Q: The target is bacterial ribosome-binding factor A: MNTRVSKIKKSQKESLLRKEISELLQEASLDNPQLQGLSASRVELSADKGIAHIFFFLPEGEGFFEKKLEFLKLFKPSLRKALANRIPGRYVPQLIFRYDNQLEKQIKIESLLDEVKKDFKDDES

The starting nanobody, numbered sequentially, is: QVQLQESGGGTVQPGGSLKLSCSAAPELSAIISAAGWFRQAPGQEREFVAGIYWRSGSTYYADSVKGRFTISRDNAMNAVYLQMNSVKAEDTAVYYCAAAALAGSVSSDKYYAYWGQGTQVTVSS

A model of the two together, with the target as the first chain:
Amino acid sequence: MNTRVSKIKKSQKESLLRKEISELLQEASLDNPQLQGLSASRVELSADKGIAHIFFFLPEGEGFFEKKLEFLKLFKPSLRKALANRIPGRYVPQLIFRYDNQLEKQIKIESLLDEVKKDFKDDES
Amino acid sequence: QVQLQESGGGTVQPGGSLKLSCSAAPELSAIISAAGWFRQAPGQEREFVAGIYWRSGSTYYADSVKGRFTISRDNAMNAVYLQMNSVKAEDTAVYYCAAAALAGSVSSDKYYAYWGQGTQVTVSS
């Protein structure tokens, strides 16, 4: 009962952080072209909720994300200040930006399966 | 890591003038949306002095300094200045430069995510 409620509250905070960070980055991208296309795909909070891992996916891949990472890190303090007014609670977690390798792998698998289906259809004619 | 550095503090006589400078690292200067000066006297809360919005150039002043102090910036030098004229004993404080990378109110210390170490200004006869 208490463990289930704790997991629901953690998941709700992760979803809120994902939404608020994505909105803040979208706003910042209006004046900062290097931020265009950056949107959080998911957020994972540490067990004590002191650290938020913010995951990003880009079609251009992890190498392209790494080029943007140092620029994105410059916004970390401002993001944390803005989040203090947008999320409930007394603590804003430390932010760690990561590439979403899990989502990338899923997208590649789905793309491969679509190509196999396309080959079967081409053979039908 | 420290990305803002104040300078120009010192001792000045009542009615005198002093110019404070705040140097921003080039990468921080590239993302600044606003900068401000705050001050804190011993035993008092930190208070807003002056602020400037980067894009519009609009400036804002605390009532206690309006007409005596002028905030300005220099994009080429990555610097923000506070010109202090007609100084008074009550202007004695540590002066802090601050910057923000997102939208917000220049007069709120909660808006600013990047802070300098502070420079002492002492008004004495």
């Amino acid at each position: 009962m208490n463990t289930r409620v704790s997991k629901i509250k953690k998941s709700q905070k992760e979803s809120l952080l994902r939404k608020e960070i994505s909105e803040l980055l979208q706003e910042a991208s209006l004046d900062n072209p290097q931020l265009q296309g950056l949107s959080a795909s998911r957020v994972e909070l540490s067990a004590d909720k002191g650290i938020a891992h913010i995951f990003f996916f880009l079609p251009e891949g992890e190498g392209f994300f790494e080029k943007k990472l140092e620029f994105l890190k410059l916004f970390k303090p401002s993001l944390r200040k803005a989040l203090a007014n947008r999320i409930p609670g007394r603590y804003v977690p430390q932010l760690i930006f990561r590439y979403d390798n899990q989502l990338e792998k899923q997208i590649k698998i789905e793309s491969l399966l679509d190509e196999v289906k396309k080959d079967f259809k081409d053979d039908e004619s | 890591q420290v990305q803002l550095q104040e300078s120009g503090g010192g001792t000045v006589q009542p009615g005198g003038s002093l110019k404070l400078s705040c140097s921003a690292a080039p990468e921080l200067s590239a993302i600044i949306s606003a900068a401000g000066w705050f001050r804190q006297a011993p035993g008092q809360e930190r208070e807003f002095v002056a602020g400037i919005y980067w894009r519009s150039g609009s400036t804002y002043y605390a009532d206690s300094v309006k007409g005596r102090f002028t905030i300005s910036r220099d994009n080429a030098m990555n610097a923000v200045y506070l010109q202090m004229n007609s100084v008074k004993a009550e202007d004695t404080a540590v002066y802090y430069c601050a910057a923000a990378a997102l939208a917000g109110s220049v007069s709120s210390d909660k808006y600013y995510a990047y802070w300098g170490q502070g420079t002492q200004v002492t008004v004495s006869s």

All structures and binding effects here are computed predictions, not laboratory measurements.

How does a mutant with the binder changes I31L in CDR1 and L102I and Y114N in CDR3 fare?

A: I31 lies against the target's F71, L74 and F75, and L102 against its S78 and L79. Y114 touches target P77 and hydrogen-bonds to the L74 backbone. The mutant ranks worse than the start. It has no reliable placement on the target, and the blame cannot be pinned on one change.

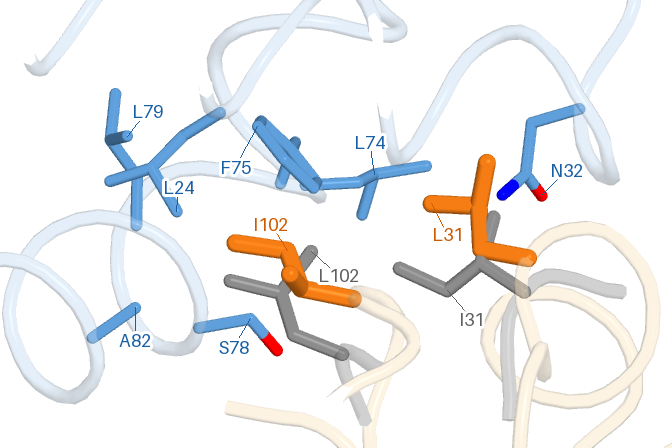
L102I and I31L near target L74, F75 and L79, with old side chains gray, new ones orange and target residues blue. These views use one predicted model apiece and draw its polar contacts as dashes; only those that persist from model to model count as bonds in the text.

Q: What about A101F in CDR3?

A: A101 touches target F75, and its backbone hydrogen-bonds to S78. The change is predicted to impair binding. No dependable pose emerges; with these neighbours, the ring may be hard to accommodate.

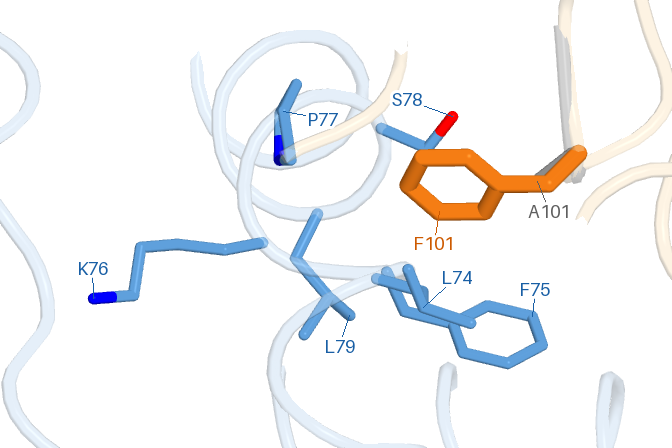
A101F overlaid on the earlier pose, near target F75 and S78.

Q: And A113Y, also in CDR3?

A: A113 rests against target P77 and S78. This mutant is a poorer predicted binder. Its contacts are uncertain, but tyrosine may be too large so close to the helix.

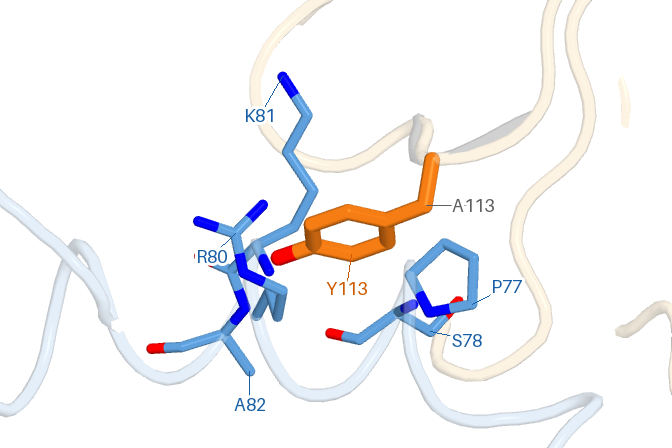
A113Y overlaid on the earlier pose, near target P77, S78 and K81.

Q: What happens with E27D in CDR1, plus A101L and Y112L in CDR3?

A: On the target, E27 touches L74, A101 meets F75 and S78, and Y112 grazes K81. The combination is inferior by the score. Without a trustworthy pose, contacts cannot explain why.

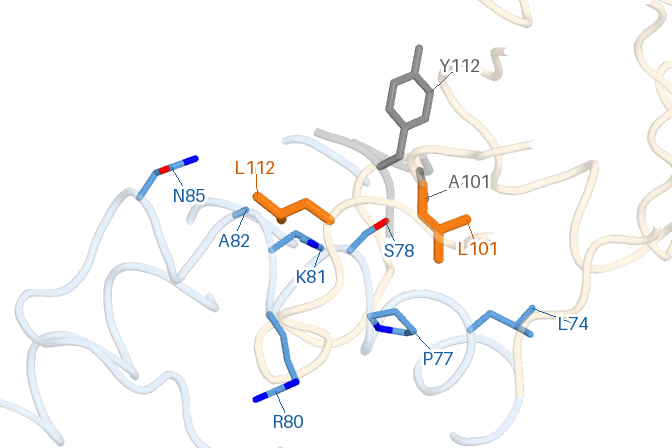
A101L and Y112L overlaid on the earlier pose, near target S78 and K81.

Q: How does I31T do?

A: I31 sits on the target's hydrophobic patch of F71, L74 and F75. Threonine ranks worse. The binder's position becomes unclear, perhaps because a smaller, more polar residue covers that patch poorly and nothing else compensates.

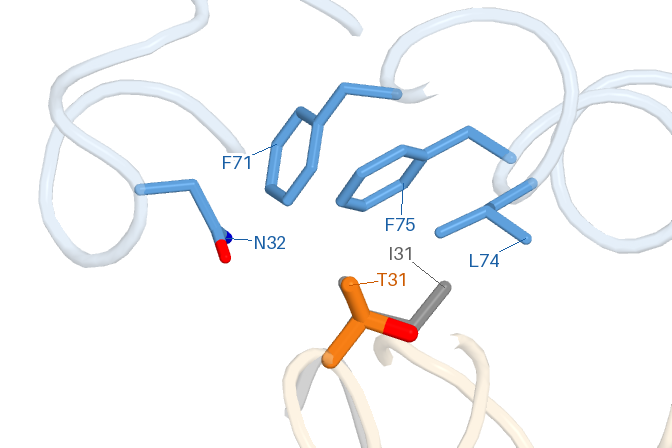
I31T overlaid on the earlier pose, near target F71, L74 and F75.

Q: And L102T?

A: L102 contacts target S78 and L79. The mutant ranks about the same, so the start remains the running best. T102 touches target F75, S78 and A82, while binder I31 gains target L35 and Y114 gains S78. These additions may offset the lost L79 contact.

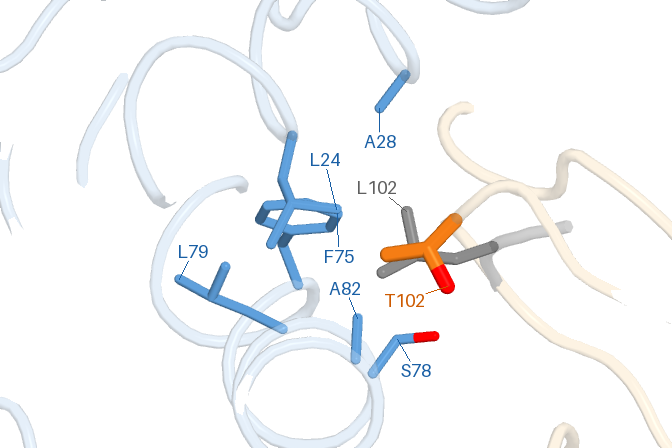
L102T among target F75, S78, L79 and A82.

Q: What about R55S in CDR2, together with L102K and A113P?

A: R55 forms a salt bridge with target D31, while L102 and A113 lie along target P77 to L79. Together the changes are predicted to impair binding. No clear complex results. Losing the bridge, putting charge near hydrophobic residues or constraining the loop with proline could each contribute.

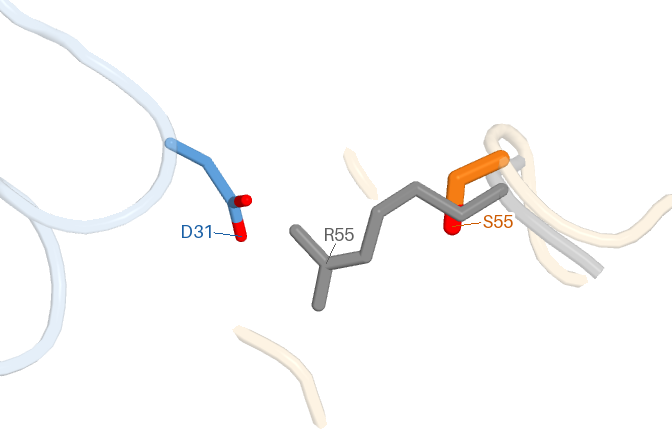
R55S overlaid on the earlier pose, near target D31.

Q: What does I31E do?

A: It replaces the isoleucine lying on target F71, L74 and F75, and gives a poorer predicted binder. The pose is uncertain, but a carboxylate is probably costly to bury against those nonpolar side chains.

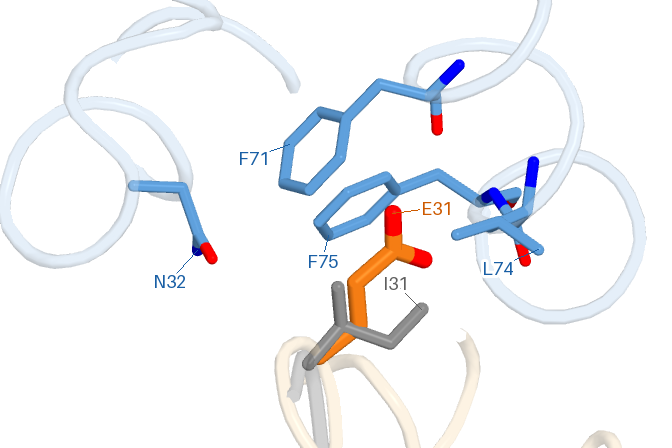
I31E overlaid on the earlier pose, near target F71, L74 and F75.

Q: And A113L?

A: The alanine touches target P77 and S78. Leucine ranks worse and yields no reliable placement. Taken with the tyrosine result, this suggests there is little spare room here.

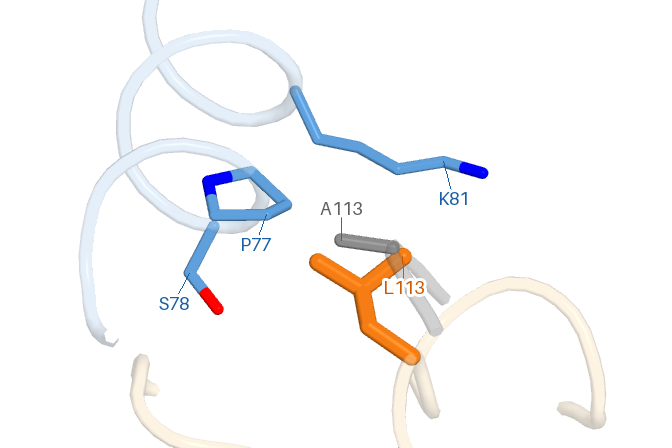
A113L beside target P77, S78 and K81.

Q: How does L102E compare?

A: L102 leans on target S78 and L79. By the score, glutamate is inferior. Its contacts are unresolved, but since neutral threonine is tolerated, charge is the likelier problem.

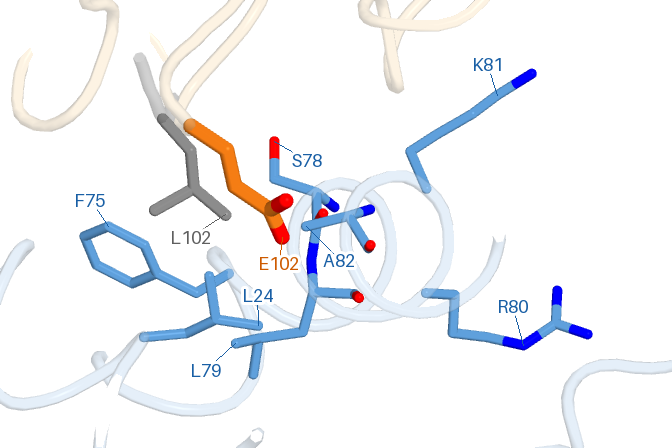
L102E overlaid on the earlier pose, near target L24, S78 and L79.

Q: What about Y114G?

A: Y114 rests on target P77 and hydrogen-bonds to the L74 backbone. Glycine is predicted to impair binding. The binder finds no settled position, plausibly because both interactions go and the loop becomes more flexible.

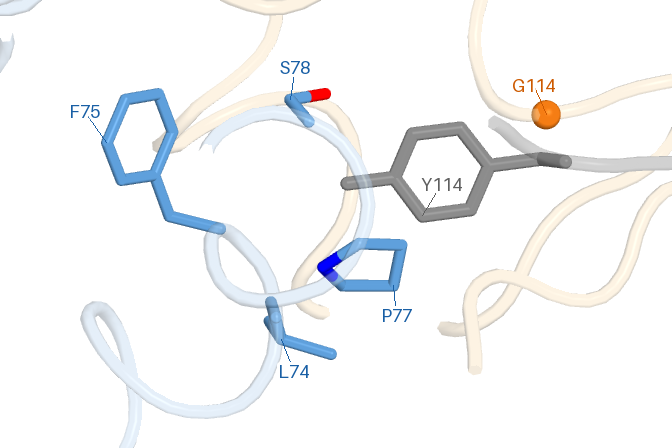
Y114G beside target L74 and P77.

Q: And I31V and L102I, with Y53R in CDR2?

A: I31 covers the target patch around F75, L102 meets target S78 and L79, and Y53 makes no consistent contact. This mutant ranks worse, leaving the start as the running best. There is no dependable pose to show which change matters.

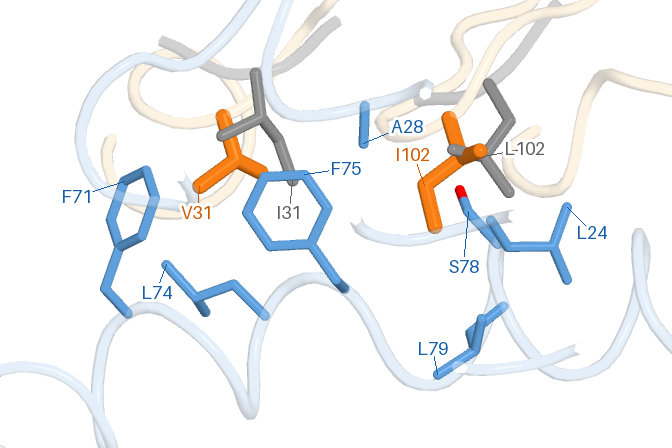
L102I and I31V near target F71, F75 and L79.

Q: What happens with L102F?

A: L102 touches target S78 and L79. The mutant is a far better predicted binder and becomes the running best. F102 keeps those contacts and adds target L24, L25, A28, F75 and A82, while binder Y114 gains S78. The broad, nonpolar ring probably fills a hydrophobic hollow between helices that leucine only partly reaches.

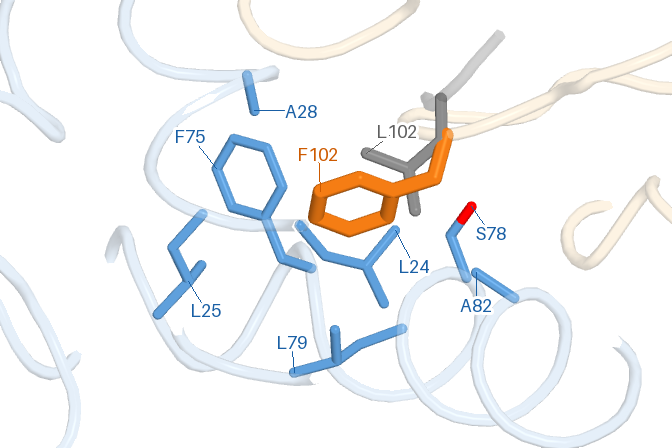
L102F among target L24, L25, A28, F75, L79 and A82.

Q: With F102 carried forward, what about S29T in CDR1, plus I31T and A101F?

A: S29 has no lasting contact, I31 lies on target F71, L74 and F75, and A101 meets target F75 and S78. The combination is predicted to improve binding, and all three changes enter the running best.

T29 just brushes target F71 and L74. T31 now touches target D31 and hydrogen-bonds to its backbone, while its own backbone bonds to target N32. F101 contacts target L74, F75 and S78, keeping the backbone bond to S78. Binder A30 gains target F71 and F75, and Y114 adds a hydrogen bond to the S78 backbone. Binder E27 leaves target L74, and R55 loses its close packing with target D31.

I31T and A101F each rank worse alone in the starting design, so context matters. Perhaps F101 and A30 cover the patch that isoleucine vacates, freeing threonine for polar partners, but no single change can be credited.

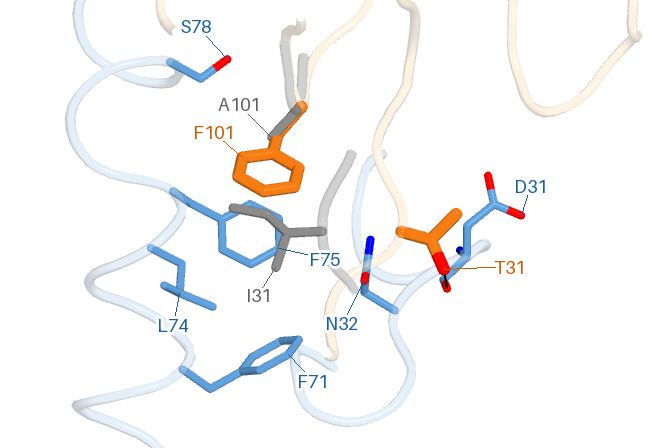
I31T and A101F near target D31, N32, L74, F75 and S78.

Q: From there, how does T29S fare with K110E and Y114F in CDR3?

A: T29 lightly touches target F71 and L74, and K110 grazes target K81. Y114 lies on target P77 and S78 and hydrogen-bonds to the L74 and S78 backbones. The mutant ranks far worse than the running best and cannot be placed reliably. Losing tyrosine's hydrogen-bonding hydroxyl is a plausible cause, though the other changes may contribute.

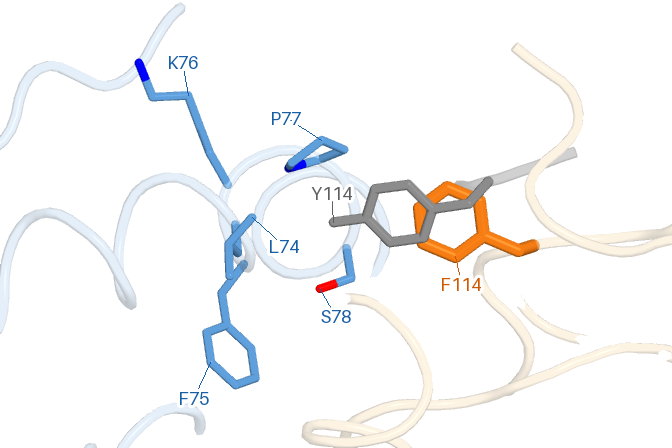
Y114F beside target L74, P77 and S78.

Q: What about A30F in CDR1?

A: A30 nestles against target F71 and F75. Phenylalanine makes a poorer predicted binder. F30 keeps F71 but loses F75, suggesting that the ring cannot tuck in where the methyl group fits.

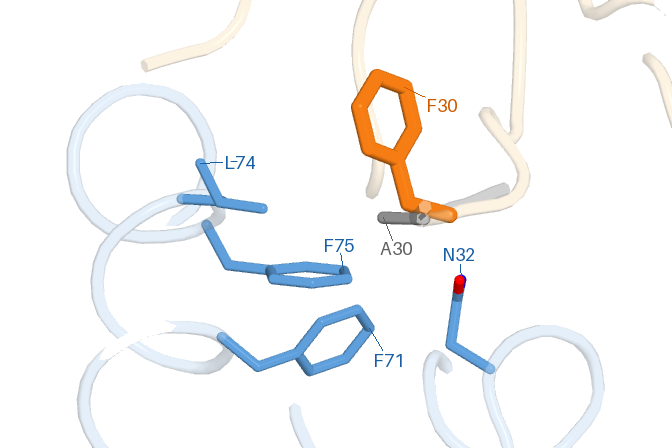
A30F beside target F71 and F75.

Q: And A30G, F101I and Y114D together?

A: On the target, A30 touches F71 and F75, F101 covers L74, F75 and S78, and Y114 engages L74, P77 and S78. This mutant is far inferior by the score, so the running best stands. No credible pose remains. Trimming all three side chains may remove too much packing, but their effects cannot be separated.

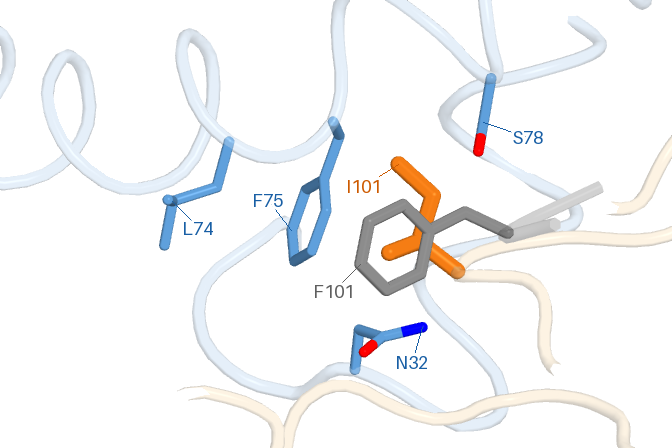
F101I near target L74, F75 and S78.

Q: Which design is best overall?

A: The one carrying S29T, I31T, A101F and L102F. It ranks far better than the start, and its interface is predicted with moderate confidence. Its sequence is: QVQLQESGGGTVQPGGSLKLSCSAAPELTATISAAGWFRQAPGQEREFVAGIYWRSGSTYYADSVKGRFTISRDNAMNAVYLQMNSVKAEDTAVYYCAAAFFAGSVSSDKYYAYWGQGTQVTVSS

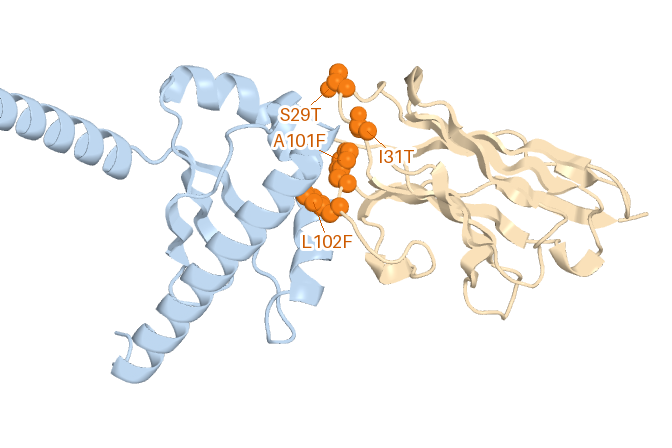
The whole final complex, with the target pale blue, the binder pale orange and side chains that differ from the start as orange spheres.

Q: What does this target want from a binder?

A: The predictions favor covering the largely hydrophobic helical surface from target F71 to A82. The clearest preference is phenylalanine at binder position 102, reaching across to target L24 and A28. Beside it, they favor tyrosine at 114 for packing and hydrogen bonds to the target backbone, and small alanines at 30 and 113. Binder F101 supplies aromatic contact and T31 polar bonds to target D31 and N32, but they are favored only as a set with T29, in the presence of F102. Binder R55 touches target L30 and keeps its salt bridge to D31, though its contribution is never isolated.

The predictions disfavor bulk at binder positions 30 and 113, negative charge at 31 and 102, and removing the tyrosine at 114.